# A minibinder against archaeal ribonuclease P protein component 1

The starting design is a 94-residue minibinder directed at ribonuclease P protein component 1 from Archaea. None of these binders has been made or assayed, and all structures and outcomes are computed.

Target sequence: MTADILRHELIGLEIEVVTSPNSSLVGIKGKIIDETRNTLRIQGRGKVLTIMKNAIVFRASIGGRIVEIDGSSIMGRPEDRIKK

Starting design: SKEYRLAVTKMALRNLLRLMDTGQPEVEISPKILKRQLMEAKKYSKSKKINKMIDDALKEFNLVDANDKNGLVPIDAKKFMKRVNAILKEVDKQ

Computed backbone of the complex, before any changes:
Amino acid sequence: MTADILRHELIGLEIEVVTSPNSSLVGIKGKIIDETRNTLRIQGRGKVLTIMKNAIVFRASIGGRIVEIDGSSIMGRPEDRIKK
Amino acid sequence: SKEYRLAVTKMALRNLLRLMDTGQPEVEISPKILKRQLMEAKKYSKSKKINKMIDDALKEFNLVDANDKNGLVPIDAKKFMKRVNAILKEVDKQ
């Protein structure tokens, strides 16, 4: 499950933050519109937020199923992940 | 390697398709985000023809000077995806 996520292209996924040491991030919903080595950009209702991957556990719909993803497990640039 | 470069170029172009494929005729999105993916595809393509097609797309959708201050703008999804699919088709010929 986690290894499949490492190869998955994350841009376009609709997500909800479910856990974070920063409580203001919990409950944030939106679409992943960009990814860097260490961050995700999330577009909500007219607003774009940049969040550290390792600051959140988030829920995503992949293939019609709800999957919980620990952001620390997807650190690294997307192009580096496709090498593996 | 050529295989890796083309894989990265295709990934960037597929990201653009996923961002536009919402079922709605227009997609509200930051033009900077679209520019980033097109520039990423261009960076790895190493093809004058593909780079020209990417440059033409940047101009057509007013993305050349895009930045974070542009906010969210409506993009014609069908028109944008048609352009991106044409570029992907050319990449597959490489």

The binder's first helix lies across target E9, I11 and I33 and reaches P78, E79 and K83, with R14 and R18 forming salt bridges to E9. Its second helix meets target I33, D34 and R41, pairing R36 with D34 and placing E40 near target E79. Binder E28 makes a backbone hydrogen bond to target Q43. In a binder loop, D68 pairs with target R41, while L72 rests on target Q43 and G46. Each mutant is built on the running best and compared with it, and mutations always refer to the binder.

1. K32→F/G71→K lowers predicted affinity sharply. Neither K32, in the second helix, nor G71, in a loop, has a steady target contact beforehand, and the mutant cannot be placed reliably. Losing a flexible glycine might strain the loop, but the contacts offer no explanation.

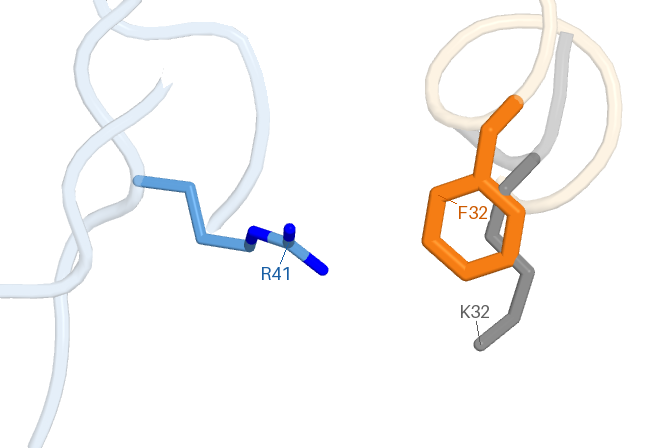
K32→F is overlaid on the earlier design's pose near target R41, with the old side chain gray, the new one orange and target residues blue. The close-ups each come from a single predicted structure, whose polar contacts are dashed; some don't hold up in repeat predictions, and the text doesn't count them.

2. K32→F/K46→R underperforms in silico. The aromatic substitution now comes with a charge-preserving change in a loop, again at a position without steady contact. The binding mode is uncertain, and the shared phenylalanine has not been tested alone.

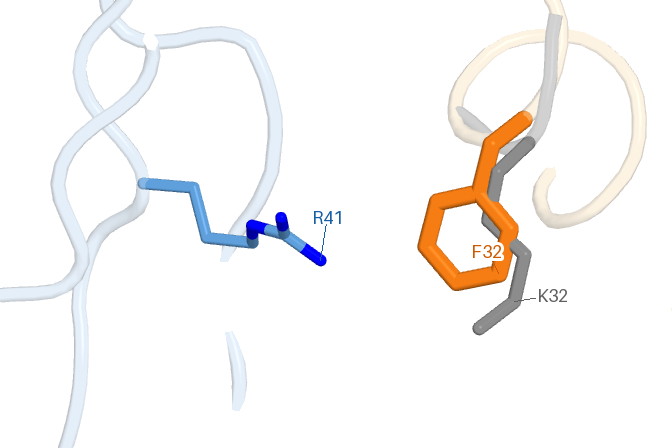
K32→F is superimposed on the earlier design's pose beside target R41.

3. P25→K/I29→T is a poorer predicted binder. Loop residue P25 has no regular hold on the target, and I29, in the first strand, only grazes target Q43. No dependable pose emerges. Giving up a rigid proline and a hydrophobic strand residue may loosen the binder's own structure.

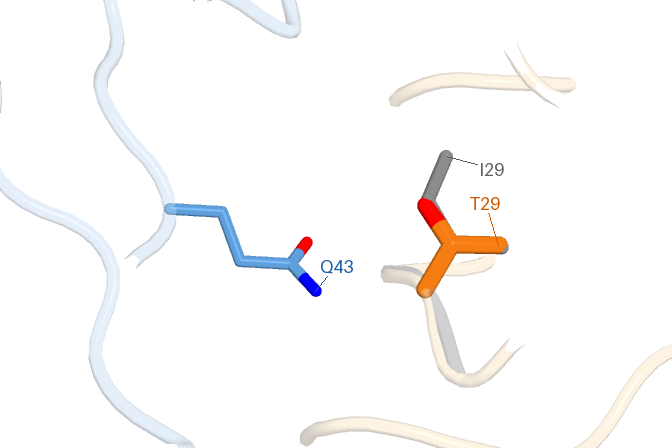
I29→T is shown on the earlier design's pose with target Q43.

4. With E28→N/D68→Q, the modelled interaction gets weaker. The backbone bond from strand residue E28 to target Q43 needs no particular side chain in principle, whereas neutral glutamine cannot reproduce the salt bridge from D68 to target R41. The mutant's placement is too uncertain to show what survives.

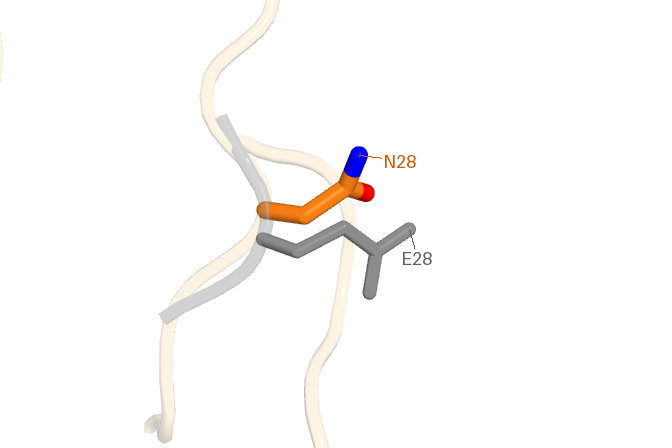
E28→N is shown with no target residue near enough to draw.

5. A7→L/L72→F scores below the running best. Both mutations add bulk, one where the first helix brushes target I82 and the other where the loop meets target Q43 and G46. Either could disturb the fit, although no trustworthy pose is available to check.

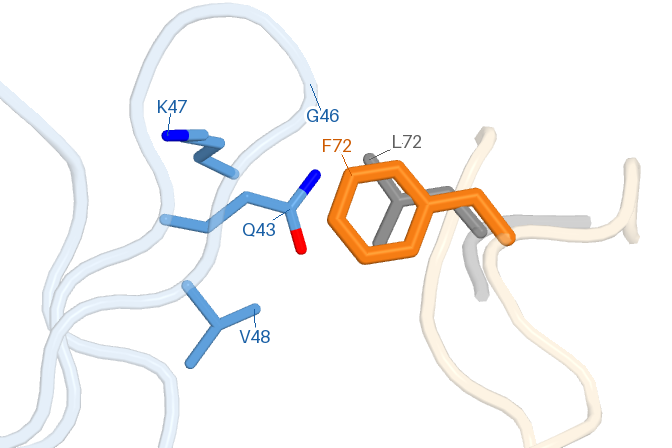
L72→F appears with target Q43, G46, K47 and V48.

6. E28→K/E40→M raises predicted affinity greatly and becomes the running best. K28 keeps the backbone bond to target Q43. In the second helix, M40 lightly touches target E79, where glutamate had brought like charges together, and binder Y4 gains a hydrogen bond to the E79 backbone. Relief of repulsion is a plausible cause, though the charge reversal at 28 may contribute.

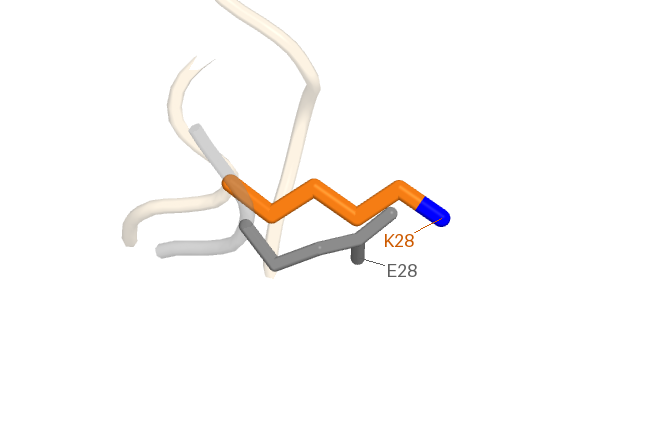
E28→K is shown without target residues, none being close enough.

7. I33→V/R36→A is the poorer predicted binder. In the second helix, the shorter V33 keeps target I33 but loses D34. Alanine gives up all that R36 supplied: packing and a salt bridge with target D34, and a hydrogen bond to the E35 backbone. Leaving this acidic site without a partner probably costs predicted affinity.

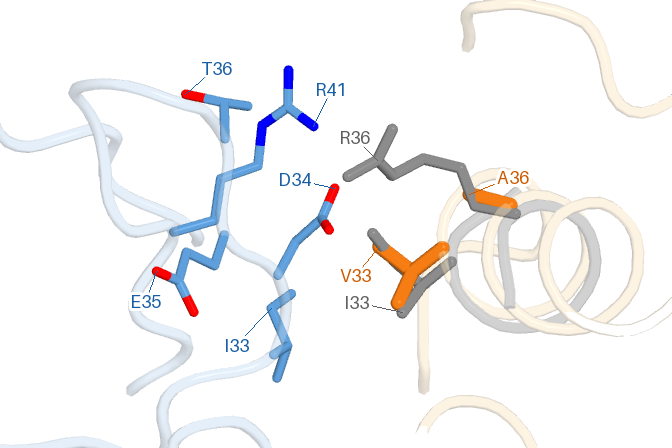
I33→V and R36→A are shown with target I33, D34, E35, T36 and R41.

8. R18→I/Q37→T underperforms by a wide margin in silico. From the first helix, R18 pairs with target E9 and donates a hydrogen bond to the I11 backbone, neither of which an isoleucine side chain can do. Q37, in the second helix, only skims target I11 and D34. The mutant finds no reliable pose, which may reflect the missing polar anchor.

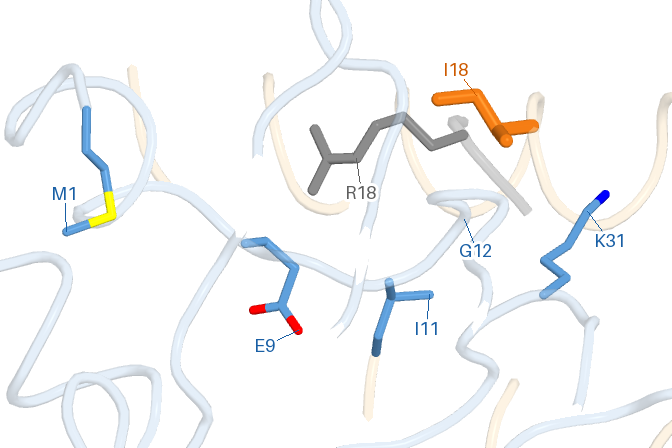
R18→I is drawn with target E9, I11, G12 and K31.

9. For A7→S/L19→M, predicted affinity decreases steeply. Both sites lie in the first helix, with A7 just reaching target I82 and L19 covering target I11 and I33. The new arrangement is unresolved, but flexible methionine may fit that hydrophobic patch less well than branched leucine.

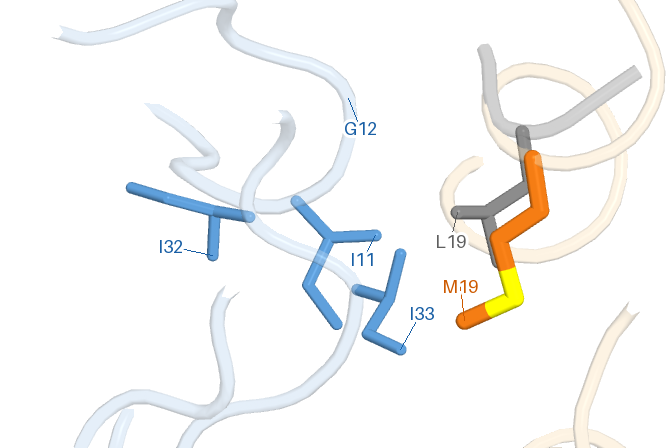
L19→M is drawn with target I11, G12, I32 and I33.

10. V8→Y/L72→S makes the modelled interaction much weaker. A large ring replaces the compact first-helix valine lying against target E79, and a small polar group replaces the leucine on target Q43. Crowding at one site and lost packing at the other are both possible, as the pose is uncertain.

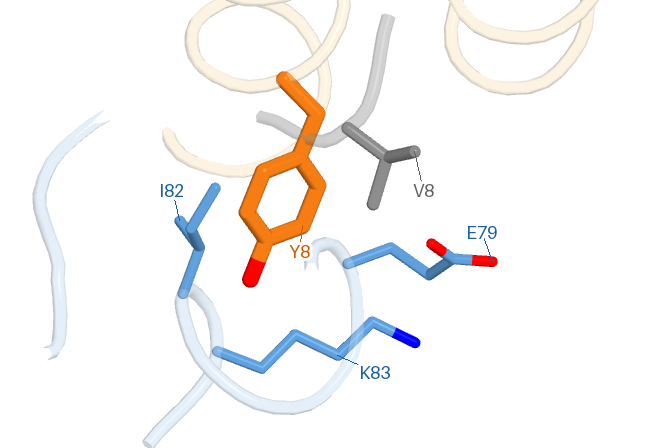
V8→Y is shown near target E79, I82 and K83.

11. I33→V/K69→P outperforms the running best in silico and takes its place. Here V33 retains both target I33 and D34. P69 lightly touches target R41 and V48, where lysine had no steady contact, while binder D68 loses its salt bridge to R41. Proline may shape the loop favorably, though its effect is not isolated. Valine's presence in this gain points to R36→A as the likelier liability in mutant 7.

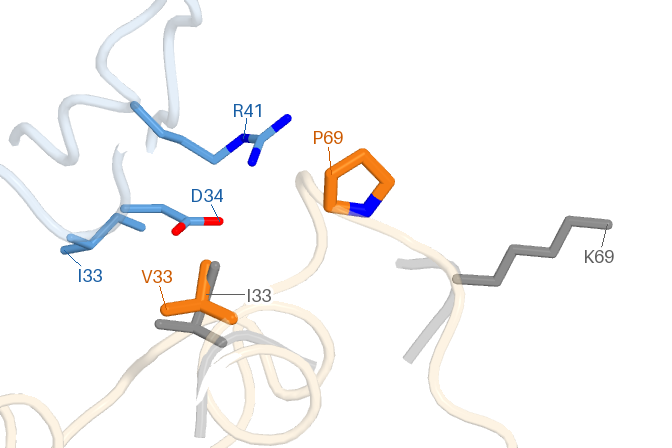
I33→V and K69→P are shown with target I33, D34 and R41.

12. Y4→F/L72→M scores far below the running best. Early in the first helix, Y4 hydrogen-bonds to the target E79 backbone and lies against I82 and K84. Phenylalanine lacks the hydroxyl and settles on target K83 instead. M72 keeps target Q43 but loses G46. A new backbone bond from binder P69 to target R41 apparently cannot compensate.

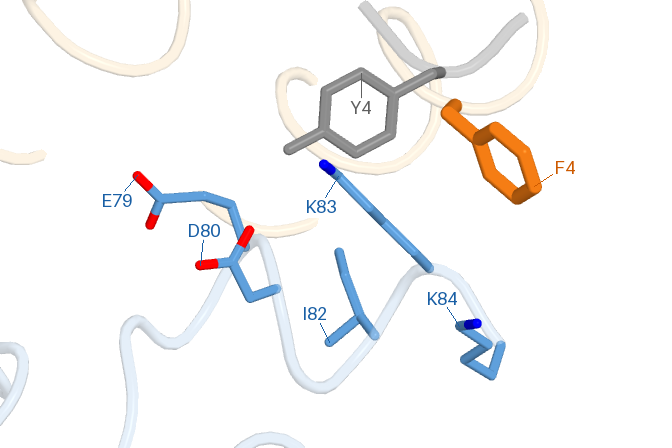
Y4→F appears with target E79, D80, I82, K83 and K84.

13. With R36→K/L72→A, predicted affinity falls markedly. K36 preserves the packing and salt bridge with target D34 but not the bond to the E35 backbone, and A72 loses steady contact altogether. Binder V33 also leaves target D34. Although binder R18 gains target G12 and L19 forms a backbone bond to target K31, the shortened side chains seem to cost more.

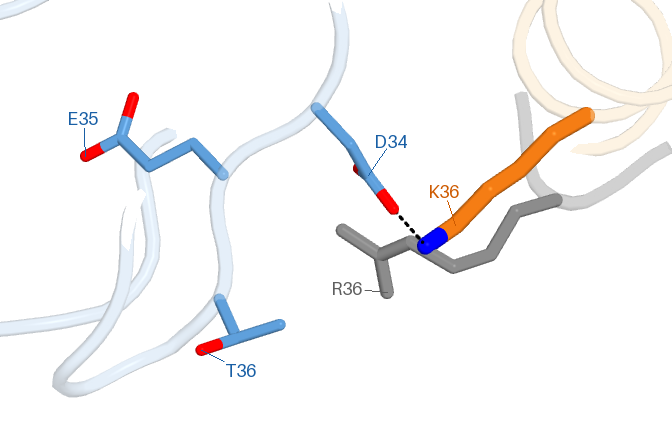
R36→K is drawn beside target D34, E35 and T36.

14. K32→F/N67→K is a better predicted binder and is carried forward. F32 just reaches target R41, and binder P69 now packs against that arginine. Loop position 67 has no steady contact before or after. Removing a positive charge near R41 may help, but K32→F also appears in mutants 1 and 2, so any benefit seems to depend on its partner or on the intervening mutations.

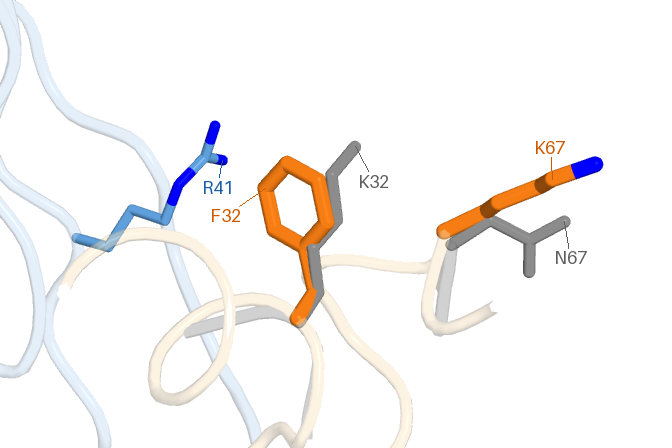
K32→F and N67→K are shown with target R41.

15. A7→G/L19→Y leaves the modelled interaction far weaker, with no credible pose. Glycine removes the methyl group near target I82 and tends to destabilize helices. Tyrosine brings a bulky, polar-tipped ring to target I11 and I33. Together with mutant 9, this suggests a preference for leucine, although both mutants also alter A7.

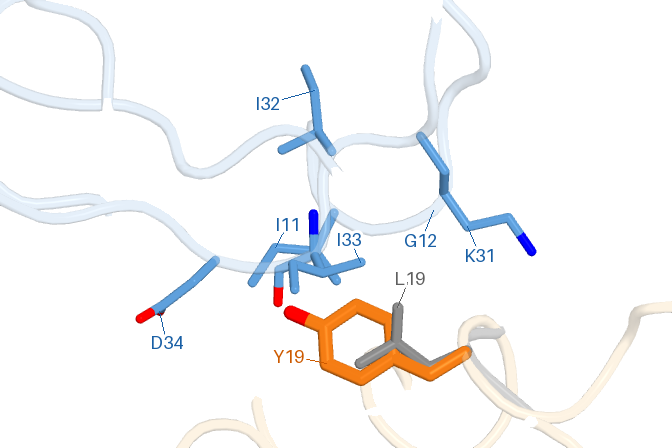
L19→Y is overlaid on the earlier design's pose near target I11, G12, K31, I32, I33 and D34.

16. R18→M/Q37→I scores well below the running best. Methionine has much of arginine's reach toward target E9, but has no charge and cannot donate the bond to the I11 backbone. Isoleucine makes the lightly contacting position 37 hydrophobic. As in mutant 8, both sites change and the placement is uncertain, so the role of R18 remains an inference.

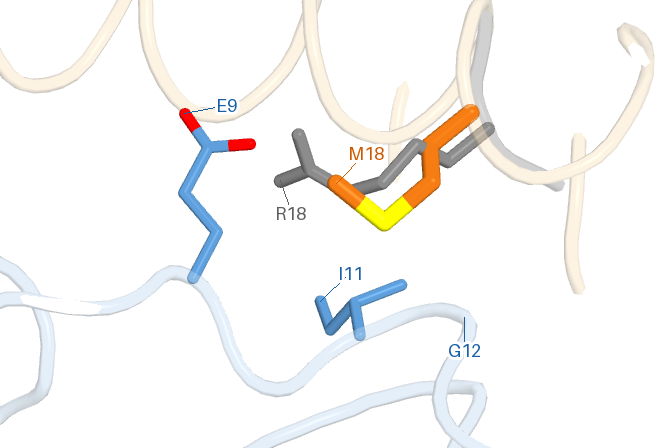
R18→M is drawn with target E9, I11 and G12.

17. Y4→R/L72→F is a much poorer predicted binder. R4 merely brushes target K83, abandoning tyrosine's contacts with E79, I82 and K84. F72 keeps target Q43 and G46 and extends to K47 and V48. This broader footprint may fail to offset the lost tyrosine, or may itself be unfavorable, since phenylalanine also features in mutant 5.

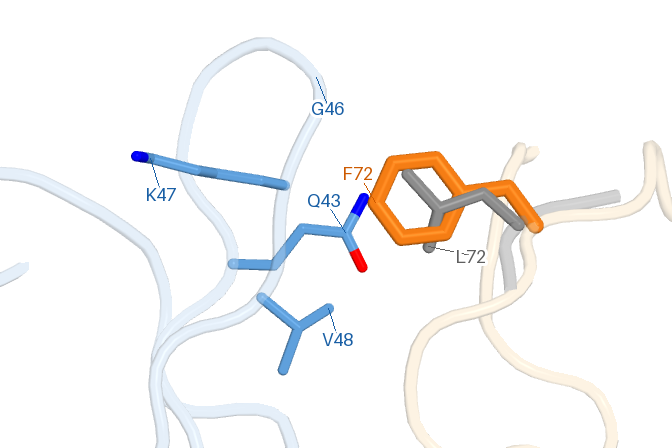
L72→F is shown against target Q43, G46, K47 and V48.

18. M11→Y/R18→K leaves predicted affinity about unchanged, and the running best stays. In the first helix, Y11 keeps target P78 and I82 and trades E9 and E79 for H8. K18 loses the bond to the target I11 backbone and only grazes H8, E9 and I11. The retained positive charge may suffice, or the tyrosine may make up for a loss.

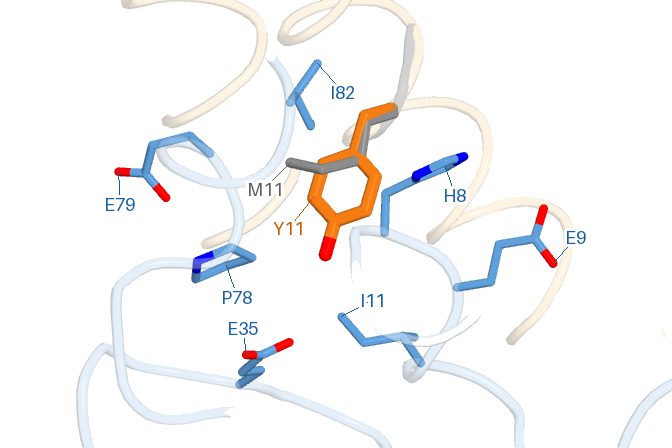
M11→Y is shown with target H8, E9, I11, E35, P78, E79 and I82.

The best design overall is mutant 14, which carries E28→K/K32→F/I33→V/E40→M/N67→K/K69→P. It far outperforms the starting design in silico, and its interface is modelled with confidence.

Final design: SKEYRLAVTKMALRNLLRLMDTGQPEVKISPFVLKRQLMMAKKYSKSKKINKMIDDALKEFNLVDAKDPNGLVPIDAKKFMKRVNAILKEVDKQ

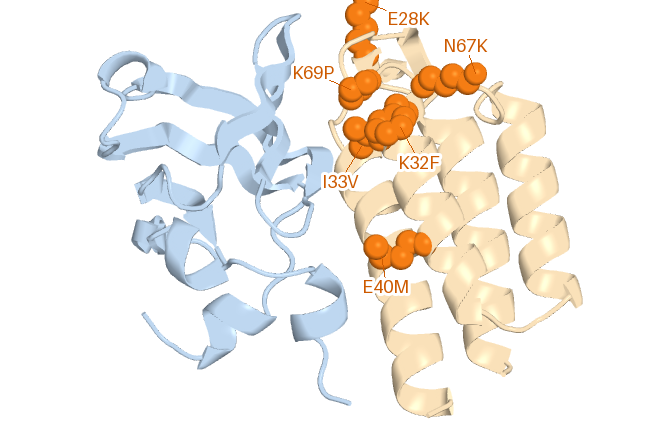
The final complex shows the target in pale blue and the binder in pale orange, with side chains that differ from the start as orange spheres.

Because the mutations come in pairs, the preferences at single positions are inferred. Along the binder's first helix, the predictions favor tyrosine at 4 for the target E79 backbone, alanine at 7, and valine at 8 against target E79 and I82. They favor methionine or possibly tyrosine at 11 over target P78, a positive side chain at 18 near target E9, and leucine at 19 on target I11 and I33.

In the second helix, they favor a branched hydrophobic residue at 33, arginine at 36 for target D34 and E35, and a neutral residue at 40. Lysine at 28 preserves the backbone bond to target Q43. Binder F32 and P69 suit target R41 in the final setting, where the D68 salt bridge is dispensable, and L72 covers target Q43 and G46.

The predictions argue against an acidic side chain at 40 facing target E79, hydrophobic replacements for binder R18, and shortening R36. Every mutant that replaces binder Y4, A7, L19 or L72 is also a poorer predicted binder.